User: The target is an XRE family DNA-binding transcriptional regulator from Bacillota.

Target sequence: MIVYDRLWNTMTQKGVTQYRLVVNGISHSTLARLKKNQTVNTDTLNKLCSILNCDIEEIVEYRAE

Starting antibody Fv, with heavy (HC) and light (LC) chains each numbered sequentially: VH: EVQLVQSGAEVKKPGESLKISCKGSGYTSSKFRDGWVRQMPGKGLEWMGIIVAADSYTRYSPSFQGQVTISADKSITTAYLQWSSLKASDTAMYYCARLLAPWDNYYAYWGQGTLVTVSS VL: DIVMTQTPLSSPVTLGQPASISCRSSQSLVDPAGNNLLSWLQQRPGQPPRLLIYKASNRFSGVPDRFSGSGAGTDFTLKISRVEAEDVGVYYCMQSNFLPQTFGGGTKVEIK

This is the structural model for those sequences.
Amino acid sequence: MIVYDRLWNTMTQKGVTQYRLVVNGISHSTLARLKKNQTVNTDTLNKLCSILNCDIEEIVEYRAE
Amino acid sequence: EVQLVQSGAEVKKPGESLKISCKGSGYTSSKFRDGWVRQMPGKGLEWMGIIVAADSYTRYSPSFQGQVTISADKSITTAYLQWSSLKASDTAMYYCARLLAPWDNYYAYWGQGTLVTVSS
Amino acid sequence: DIVMTQTPLSSPVTLGQPASISCRSSQSLVDPAGNNLLSWLQQRPGQPPRLLIYKASNRFSGVPDRFSGSGAGTDFTLKISRVEAEDVGVYYCMQSNFLPQTFGGGTKVEIK
Repeated sequence: MIVYDRLWNTMTQKGVTQYRLVVNGISHSTLARLKKNQTVNTDTLNKLCSILNCDIEEIVEYRAE
Repeated sequence: EVQLVQSGAEVKKPGESLKISCKGSGYTSSKFRDGWVRQMPGKGLEWMGIIVAADSYTRYSPSFQGQVTISADKSITTAYLQWSSLKASDTAMYYCARLLAPWDNYYAYWGQGTLVTVSS
Repeated sequence: DIVMTQTPLSSPVTLGQPASISCRSSQSLVDPAGNNLLSWLQQRPGQPPRLLIYKASNRFSGVPDRFSGSGAGTDFTLKISRVEAEDVGVYYCMQSNFLPQTFGGGTKVEIK
């Protein structure tokens, strides 16, 4: 299962709010999907890494089950 | 297992500079994220700030903004805490703390502490 | 800044009896994934802090099962089911949902 727990931790540690994601092109519906660990486009992952200035391993994790 | 080893105790005079270190050993990532924590004699714990070693992003508690500099050398898994001009009120124990995994939200690893004594 | 309020400030306890420590935050510690970002630390006399509980209720590796954490949102509790001599020290709650990260004022557990 792909989860986004790391995303929220990285955002907190880098002082990035959900509002800042929205104004940088992450829709409210995409945020809702991320919170529920639902499918998002890889373009969304590109945007998140760019906004946070981080690598993909800092926002996503594979969890067995 | 990760161990954090801090530099040794320091005895300083007001106005002197100081840089103390916190080196990770065992399995550790060059993307480590460390907090620095002050404990004044007989007092509680105070979060000073965090560093994200991957890009050197730092964030300070408002109480410590402009008072100290936090830095890291990710190639040797080491974080630093630095003063340009020490004050007697900086006399305290200083701990470094490292997240369990670089992007976790709790400090699993703690250094042994560095006692800094500043007296005239 | 998120204020973390611990009670009691001091908890003198008879060996083998339970201890209970309360921590209240000025805002919810629930992150967007639904995790409660509250940790409990133990500091034995003359030692650095040691992680006991993370995410409100998860015991960290090597922590005895007499330690348990509970609570959600703004109200959290650390319980020691039977206090032992080695449990003497100061206990801190810490929130990591907001920057600056903040600690409670500490609760001293001692044997009476």

Expert: All structures and outcomes here are computational predictions, not measurements.

User: How does HC Val52→Tyr + LC Pro32→Met affect complex formation?

Expert: It is predicted to be strongly disfavoured. Originally, HC Val52 rests against target Lys14, and LC Pro32 against target Trp8 and Lys35. The candidate has no reliable pose. The larger side chains may crowd these sites, but neither can be blamed individually.

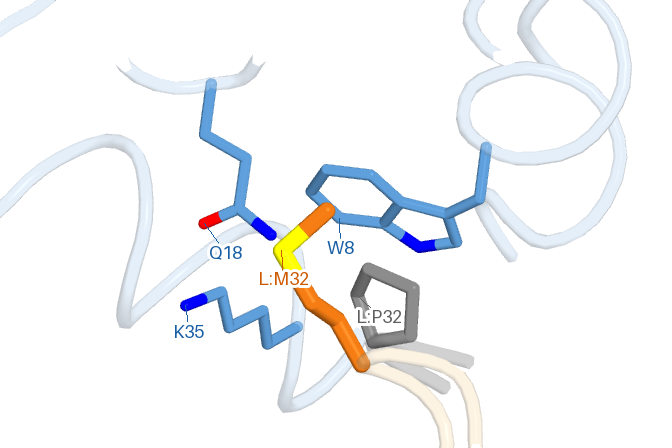
LC Pro32→Met is overlaid on the earlier pose, with the old side chain gray, the new one orange, and target Trp8, Gln18 and Lys35 blue. Here and below, any dashes link polar atoms that lie close in one sampled model; the description keeps to bonds found in a majority of the models.

User: Would LC Ala33→Tyr hold the target more firmly?

Expert: No, far less firmly, by prediction. Alanine touches target Asp5, whereas tyrosine leaves the docking uncertain, perhaps because its ring needs too much room.

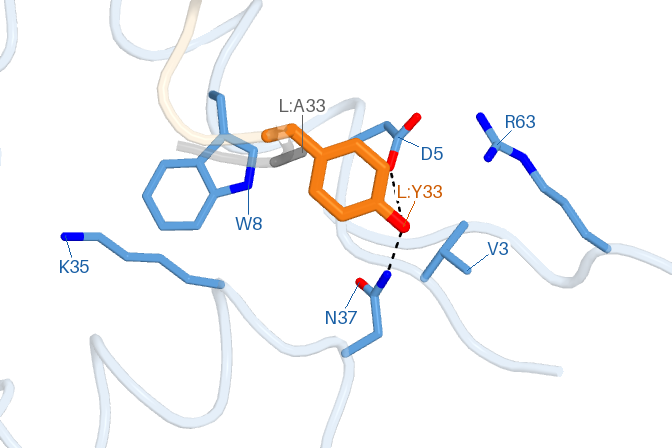
LC Ala33→Tyr is shown near target Asp5, Trp8 and Lys35.

User: What happens to binding with HC Asp55→Tyr?

Expert: Predicted binding drops sharply. Aspartate forms a salt bridge with target Lys14 and a hydrogen bond with target Asn53. Neutral tyrosine cannot supply that charge pairing, and no dependable pose emerges.

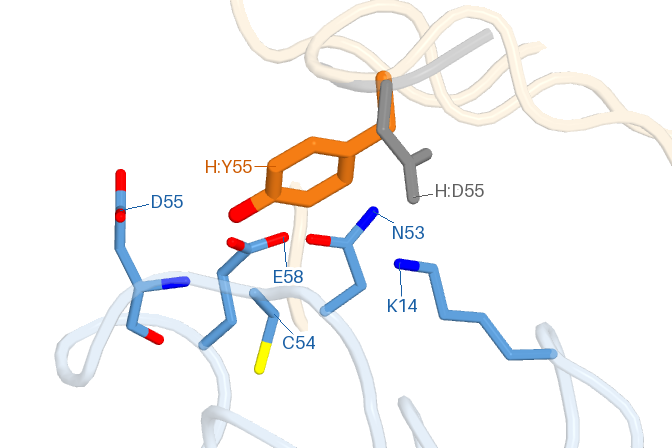
HC Asp55→Tyr is overlaid on the earlier pose near target Lys14 and Asn53.

User: Predict the effect of LC Leu37→Gln on complex formation.

Expert: It is predicted to be favoured, and this candidate becomes the working design. Leucine in CDR-L1 only grazes target Asn9, while glutamine hydrogen-bonds to it. HC Asn105 loses its own bond to that residue, but an amide seems to suit this polar neighbour better than a hydrocarbon does.

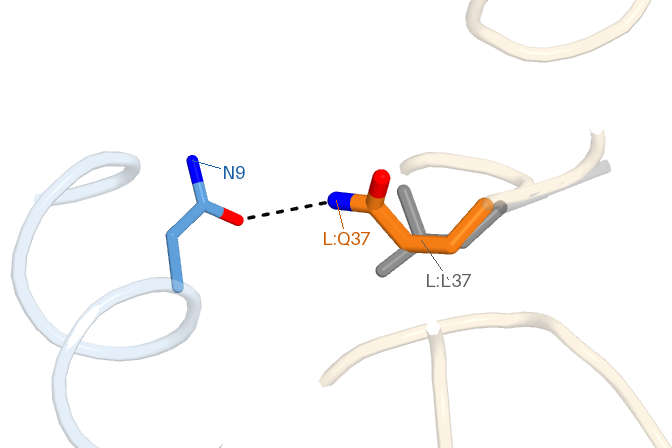
LC Leu37→Gln is shown beside target Asn9.

User: Would HC Asp104→Thr tighten the hold?

Expert: No, the expected hold is much weaker. This CDR-H3 aspartate bonds to target Gln13 through its backbone, and the threonine candidate cannot be placed reliably. A backbone contact does not explain why the side chain matters.

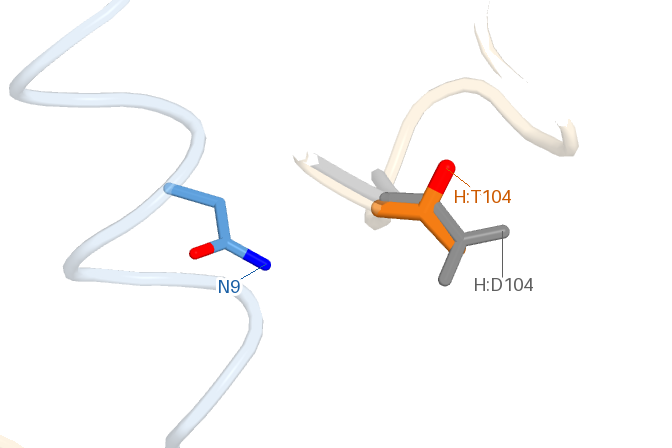
HC Asp104→Thr is overlaid on the earlier pose near target Asn9.

User: What does HC Trp103→Tyr do to binding?

Expert: Modelled binding falls steeply. Tryptophan lies against target Arg6 and Glu57, with its backbone bonded to target Asn9. With tyrosine the pose changes, and the residue meets target Met1 and Glu65 instead. The broader tryptophan ring may anchor CDR-H3.

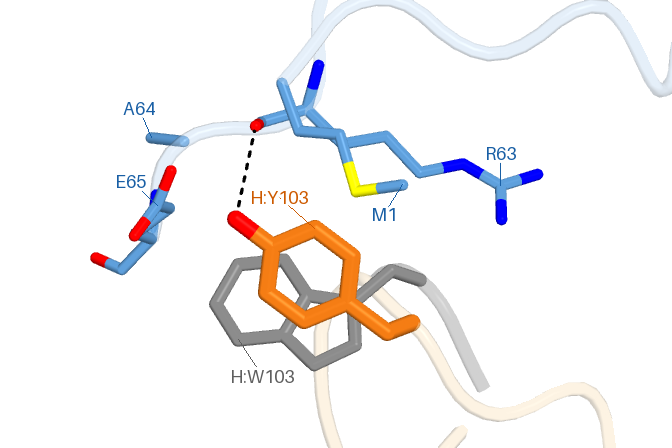
HC Trp103→Tyr is shown near target Met1 and Glu65, with the old binder overlaid on the new pose.

User: How does complex formation respond to HC Asn105→Trp?

Expert: It is computed to be heavily disfavoured. In the working design, asparagine touches target Asn9 and hydrogen-bonds to Gln13. Tryptophan instead leans on target Thr12 and Gln13, while HC Ile50, Val52 and Asp104 lose contacts, suggesting that its bulk displaces its neighbours.

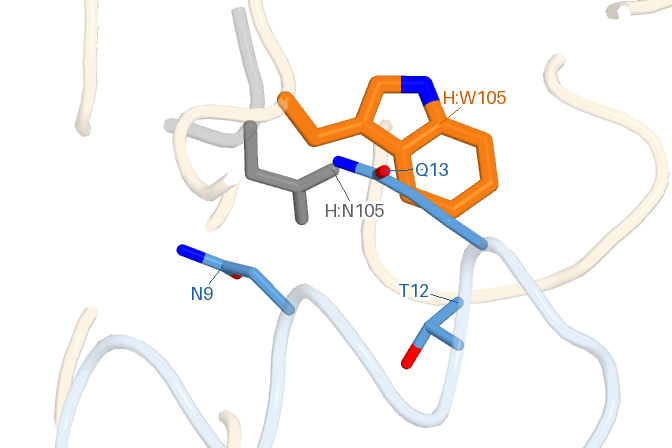
HC Asn105→Trp is shown with target Asn9, Thr12 and Gln13.

User: Would LC Ser96→Thr give a firmer grip?

Expert: Yes, the predicted grip is firmer, and the mutation is kept. Either residue in CDR-L3 only brushes target Thr12, and HC Val52 loses contact with target Lys14, so the contacts do not explain the gain.

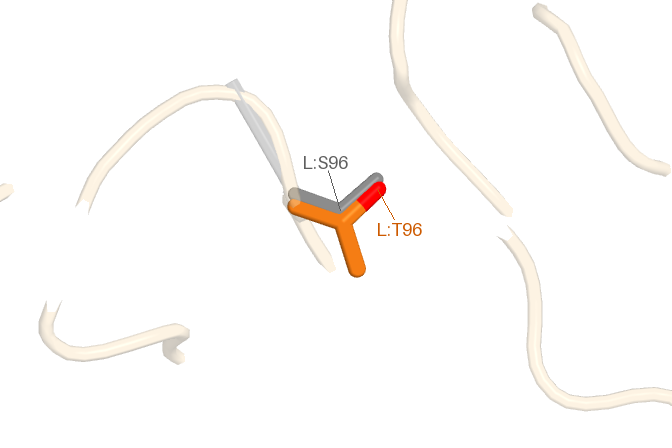
LC Ser96→Thr is shown with no target residue close enough to draw.

User: What happens to binding with HC Tyr57→Asp + HC Asp104→Thr?

Expert: It is expected to rise, and both mutations join the working design. HC Tyr57 touches target Lys14 and bonds to its backbone; aspartate keeps the packing and forms a salt bridge instead. HC Arg59 now bonds to that backbone and, along with HC Val52, presses against the lysine. HC Thr104 retains the backbone bond to target Gln13.

The new charge pair plausibly helps, since threonine alone fares badly in an earlier background, but no candidate isolates HC Tyr57→Asp.

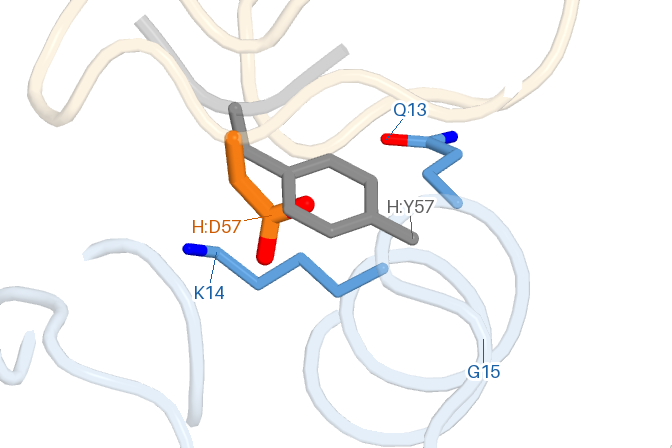
HC Tyr57→Asp is shown with target Gln13, Lys14 and Gly15.

User: Predict how HC Asp55→Asn affects complex formation.

Expert: It is predicted to be disfavoured. Asparagine bonds to the backbone of target Asn53, but the salt bridge to target Lys14 disappears. Since the two side chains are similar in size, charge appears to be what matters.

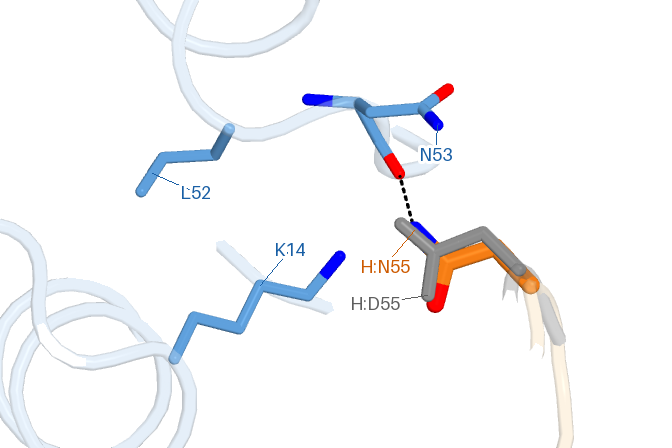
HC Asp55→Asn is shown with target Lys14, Leu52 and Asn53.

User: Would the binder hold on more firmly with HC Thr104→Leu?

Expert: No, much less firmly, as modelled. The backbone bond to target Gln13 survives, but packing is lost between HC Arg33 and target Thr10, and between HC Asp57 and target Lys14. Leucine may disturb how the loops sit.

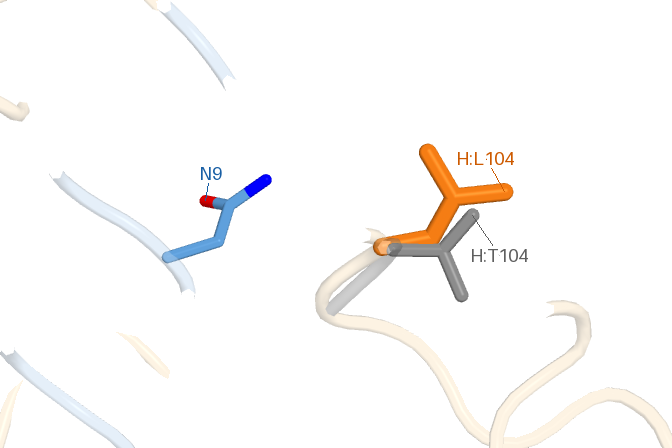
HC Thr104→Leu is shown near target Asn9.

User: How does binding change with HC Thr104→Asp + HC Asn105→Asp?

Expert: Computed binding goes far down. Both existing residues hydrogen-bond to target Gln13, whereas the candidate gives no trustworthy pose. Earlier working designs accommodate HC Asp104, so HC Asp105 or the adjacent negative charges could be responsible.

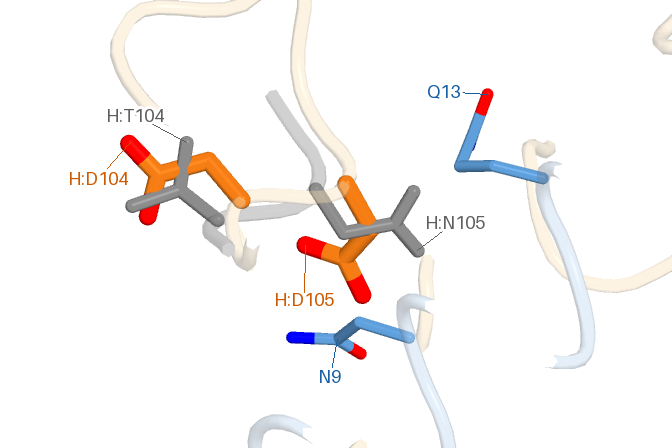
HC Thr104→Asp + HC Asn105→Asp is shown with target Asn9 and Gln13.

User: What does HC Asn105→Gln + LC Leu99→Asn mean for complex formation?

Expert: It is expected to be strongly disfavoured. HC Gln105 keeps the contacts with target Asn9 and Gln13, and LC Asn99 bonds to the backbone of target Thr12, a residue that leucine only skims. Elsewhere, contacts around target Gln13 rearrange, and packing on target Thr10 and Lys14 is reduced. The two mutations' effects cannot be separated.

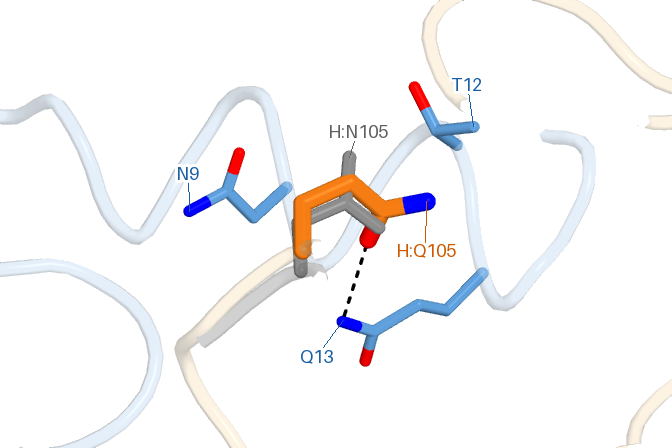
HC Asn105→Gln is shown with target Asn9, Thr12 and Gln13.

User: Would HC Thr104→Ile strengthen the hold?

Expert: No, the predicted hold is far weaker. The backbone bond to target Gln13 persists and HC Pro102 reaches target Glu58, but HC Arg33 loses target Thr10 and HC Trp103 loses target Glu57. As with leucine, a larger hydrophobic side chain seems to unsettle other contacts.

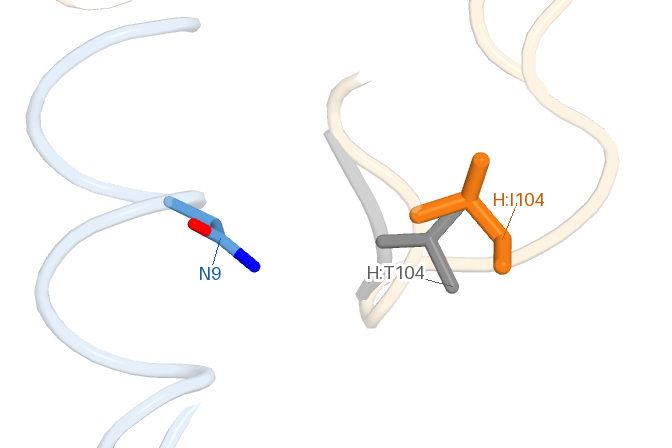
HC Thr104→Ile is shown near target Asn9.

User: What happens to binding with HC Ala54→Lys?

Expert: It is predicted to go down. Alanine has no consistent target contact. Lysine reaches target Cys54, but HC Asp57 stops packing against target Lys14. A positive charge may be unwelcome beside the CDR-H2 aspartates that engage that residue.

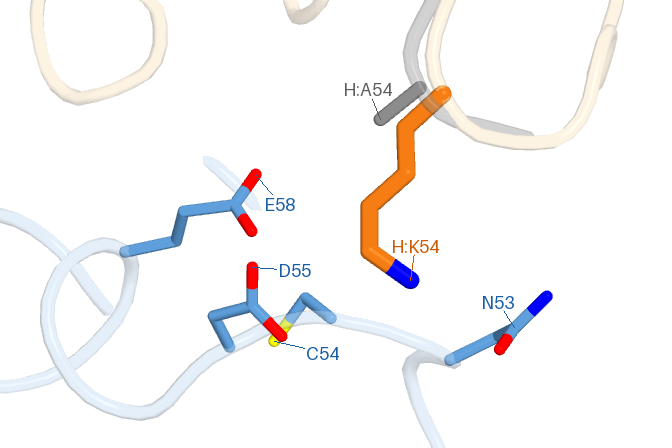
HC Ala54→Lys is shown with target Asn53, Cys54, Asp55 and Glu58.

User: Predict the outcome of LC Pro32→Phe + LC Ala33→Phe for complex formation.

Expert: It is modelled as strongly disfavoured. The rings keep the old partners, target Asp5, Trp8 and Lys35, and add target Tyr4 and Gln18. However, HC Asp57, Trp103 and Asn105 each lose packing, so bulk in CDR-L1 may come at the heavy chain's expense.

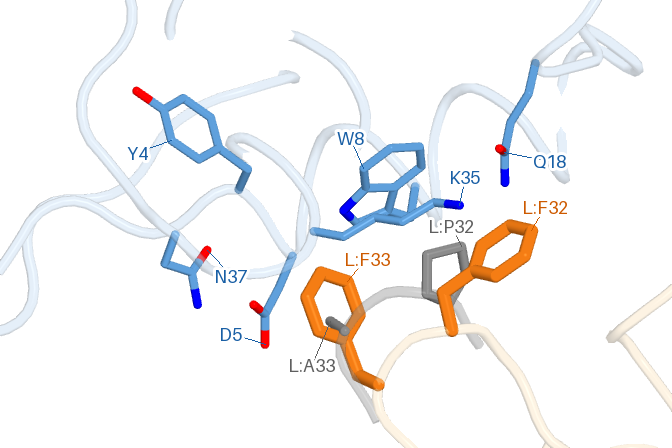
LC Pro32→Phe + LC Ala33→Phe is shown with target Tyr4, Asp5, Trp8, Gln18 and Lys35.

User: Would HC Asn105→Leu grip more firmly?

Expert: No, a looser grip is expected. Leucine touches target Asn9 and Thr12 but cannot replace asparagine's side-chain hydrogen bond to target Gln13. HC Pro102 gains a backbone bond there, which apparently does not compensate, and HC Arg33 loses target Thr10.

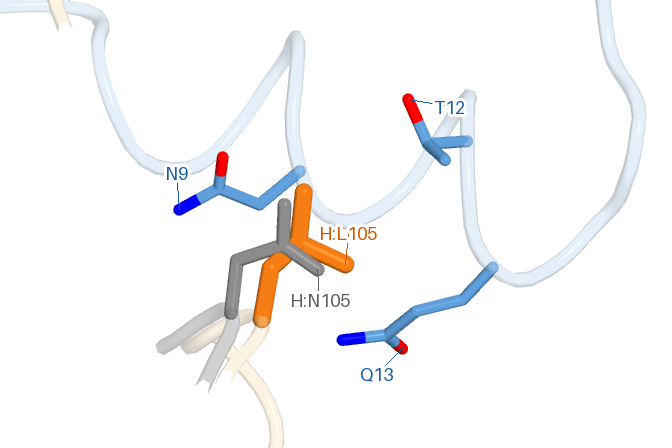
HC Asn105→Leu is shown with target Asn9, Thr12 and Gln13.

User: What does LC Gln37→Tyr do to binding?

Expert: Predicted binding falls sharply. Tyrosine still hydrogen-bonds to target Asn9 and adds packing, but HC Asp57 loses both its salt bridge and its packing with target Lys14. The ring may shift the binder enough to break that pair.

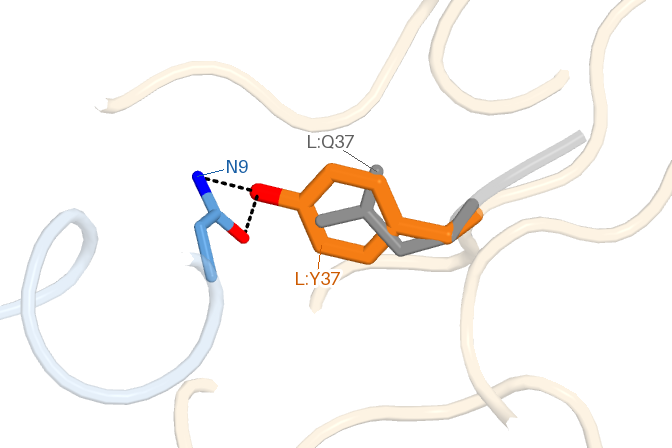
LC Gln37→Tyr is shown beside target Asn9.

User: Which design ranks best overall?

Expert: The working design carrying HC Tyr57→Asp + HC Asp104→Thr + LC Leu37→Gln + LC Ser96→Thr ranks far above the start, and its interface is confidently predicted.

Its sequence: VH: EVQLVQSGAEVKKPGESLKISCKGSGYTSSKFRDGWVRQMPGKGLEWMGIIVAADSDTRYSPSFQGQVTISADKSITTAYLQWSSLKASDTAMYYCARLLAPWTNYYAYWGQGTLVTVSS VL: DIVMTQTPLSSPVTLGQPASISCRSSQSLVDPAGNNQLSWLQQRPGQPPRLLIYKASNRFSGVPDRFSGSGAGTDFTLKISRVEAEDVGVYYCMQTNFLPQTFGGGTKVEIK

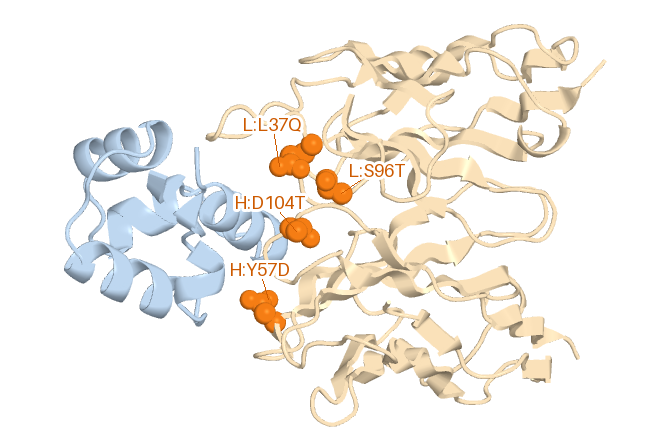
The whole final complex shows the target in pale blue and the binder in pale orange, with side chains that differ from the start as orange spheres.

User: What does this target want from a binder?

Expert: The predictions favour negative charge around target Lys14, supplied by HC Asp55 and Asp57, and the broad ring of HC Trp103 against target Arg6 and Glu57. They favour amides at LC Gln37 and HC Asn105 for hydrogen bonds to target Asn9 and Gln13, respectively. HC Lys31 pairs with target Asp55 and Glu57, and HC Arg33 with target Glu58, though no candidate varies either. Threonine is preferred to serine at LC 96 for unclear reasons, and HC 104 suits a small polar residue whose identity depends on context.

The predictions argue against bulk at LC 32 and 33, aromatic rings at LC 37 or HC 105, large hydrophobic residues at HC 104, lysine at HC 54 and removing the charge at HC 55. Extra local contact often comes with losses elsewhere, so they favour side chains that fit without disturbing the rest of the interface.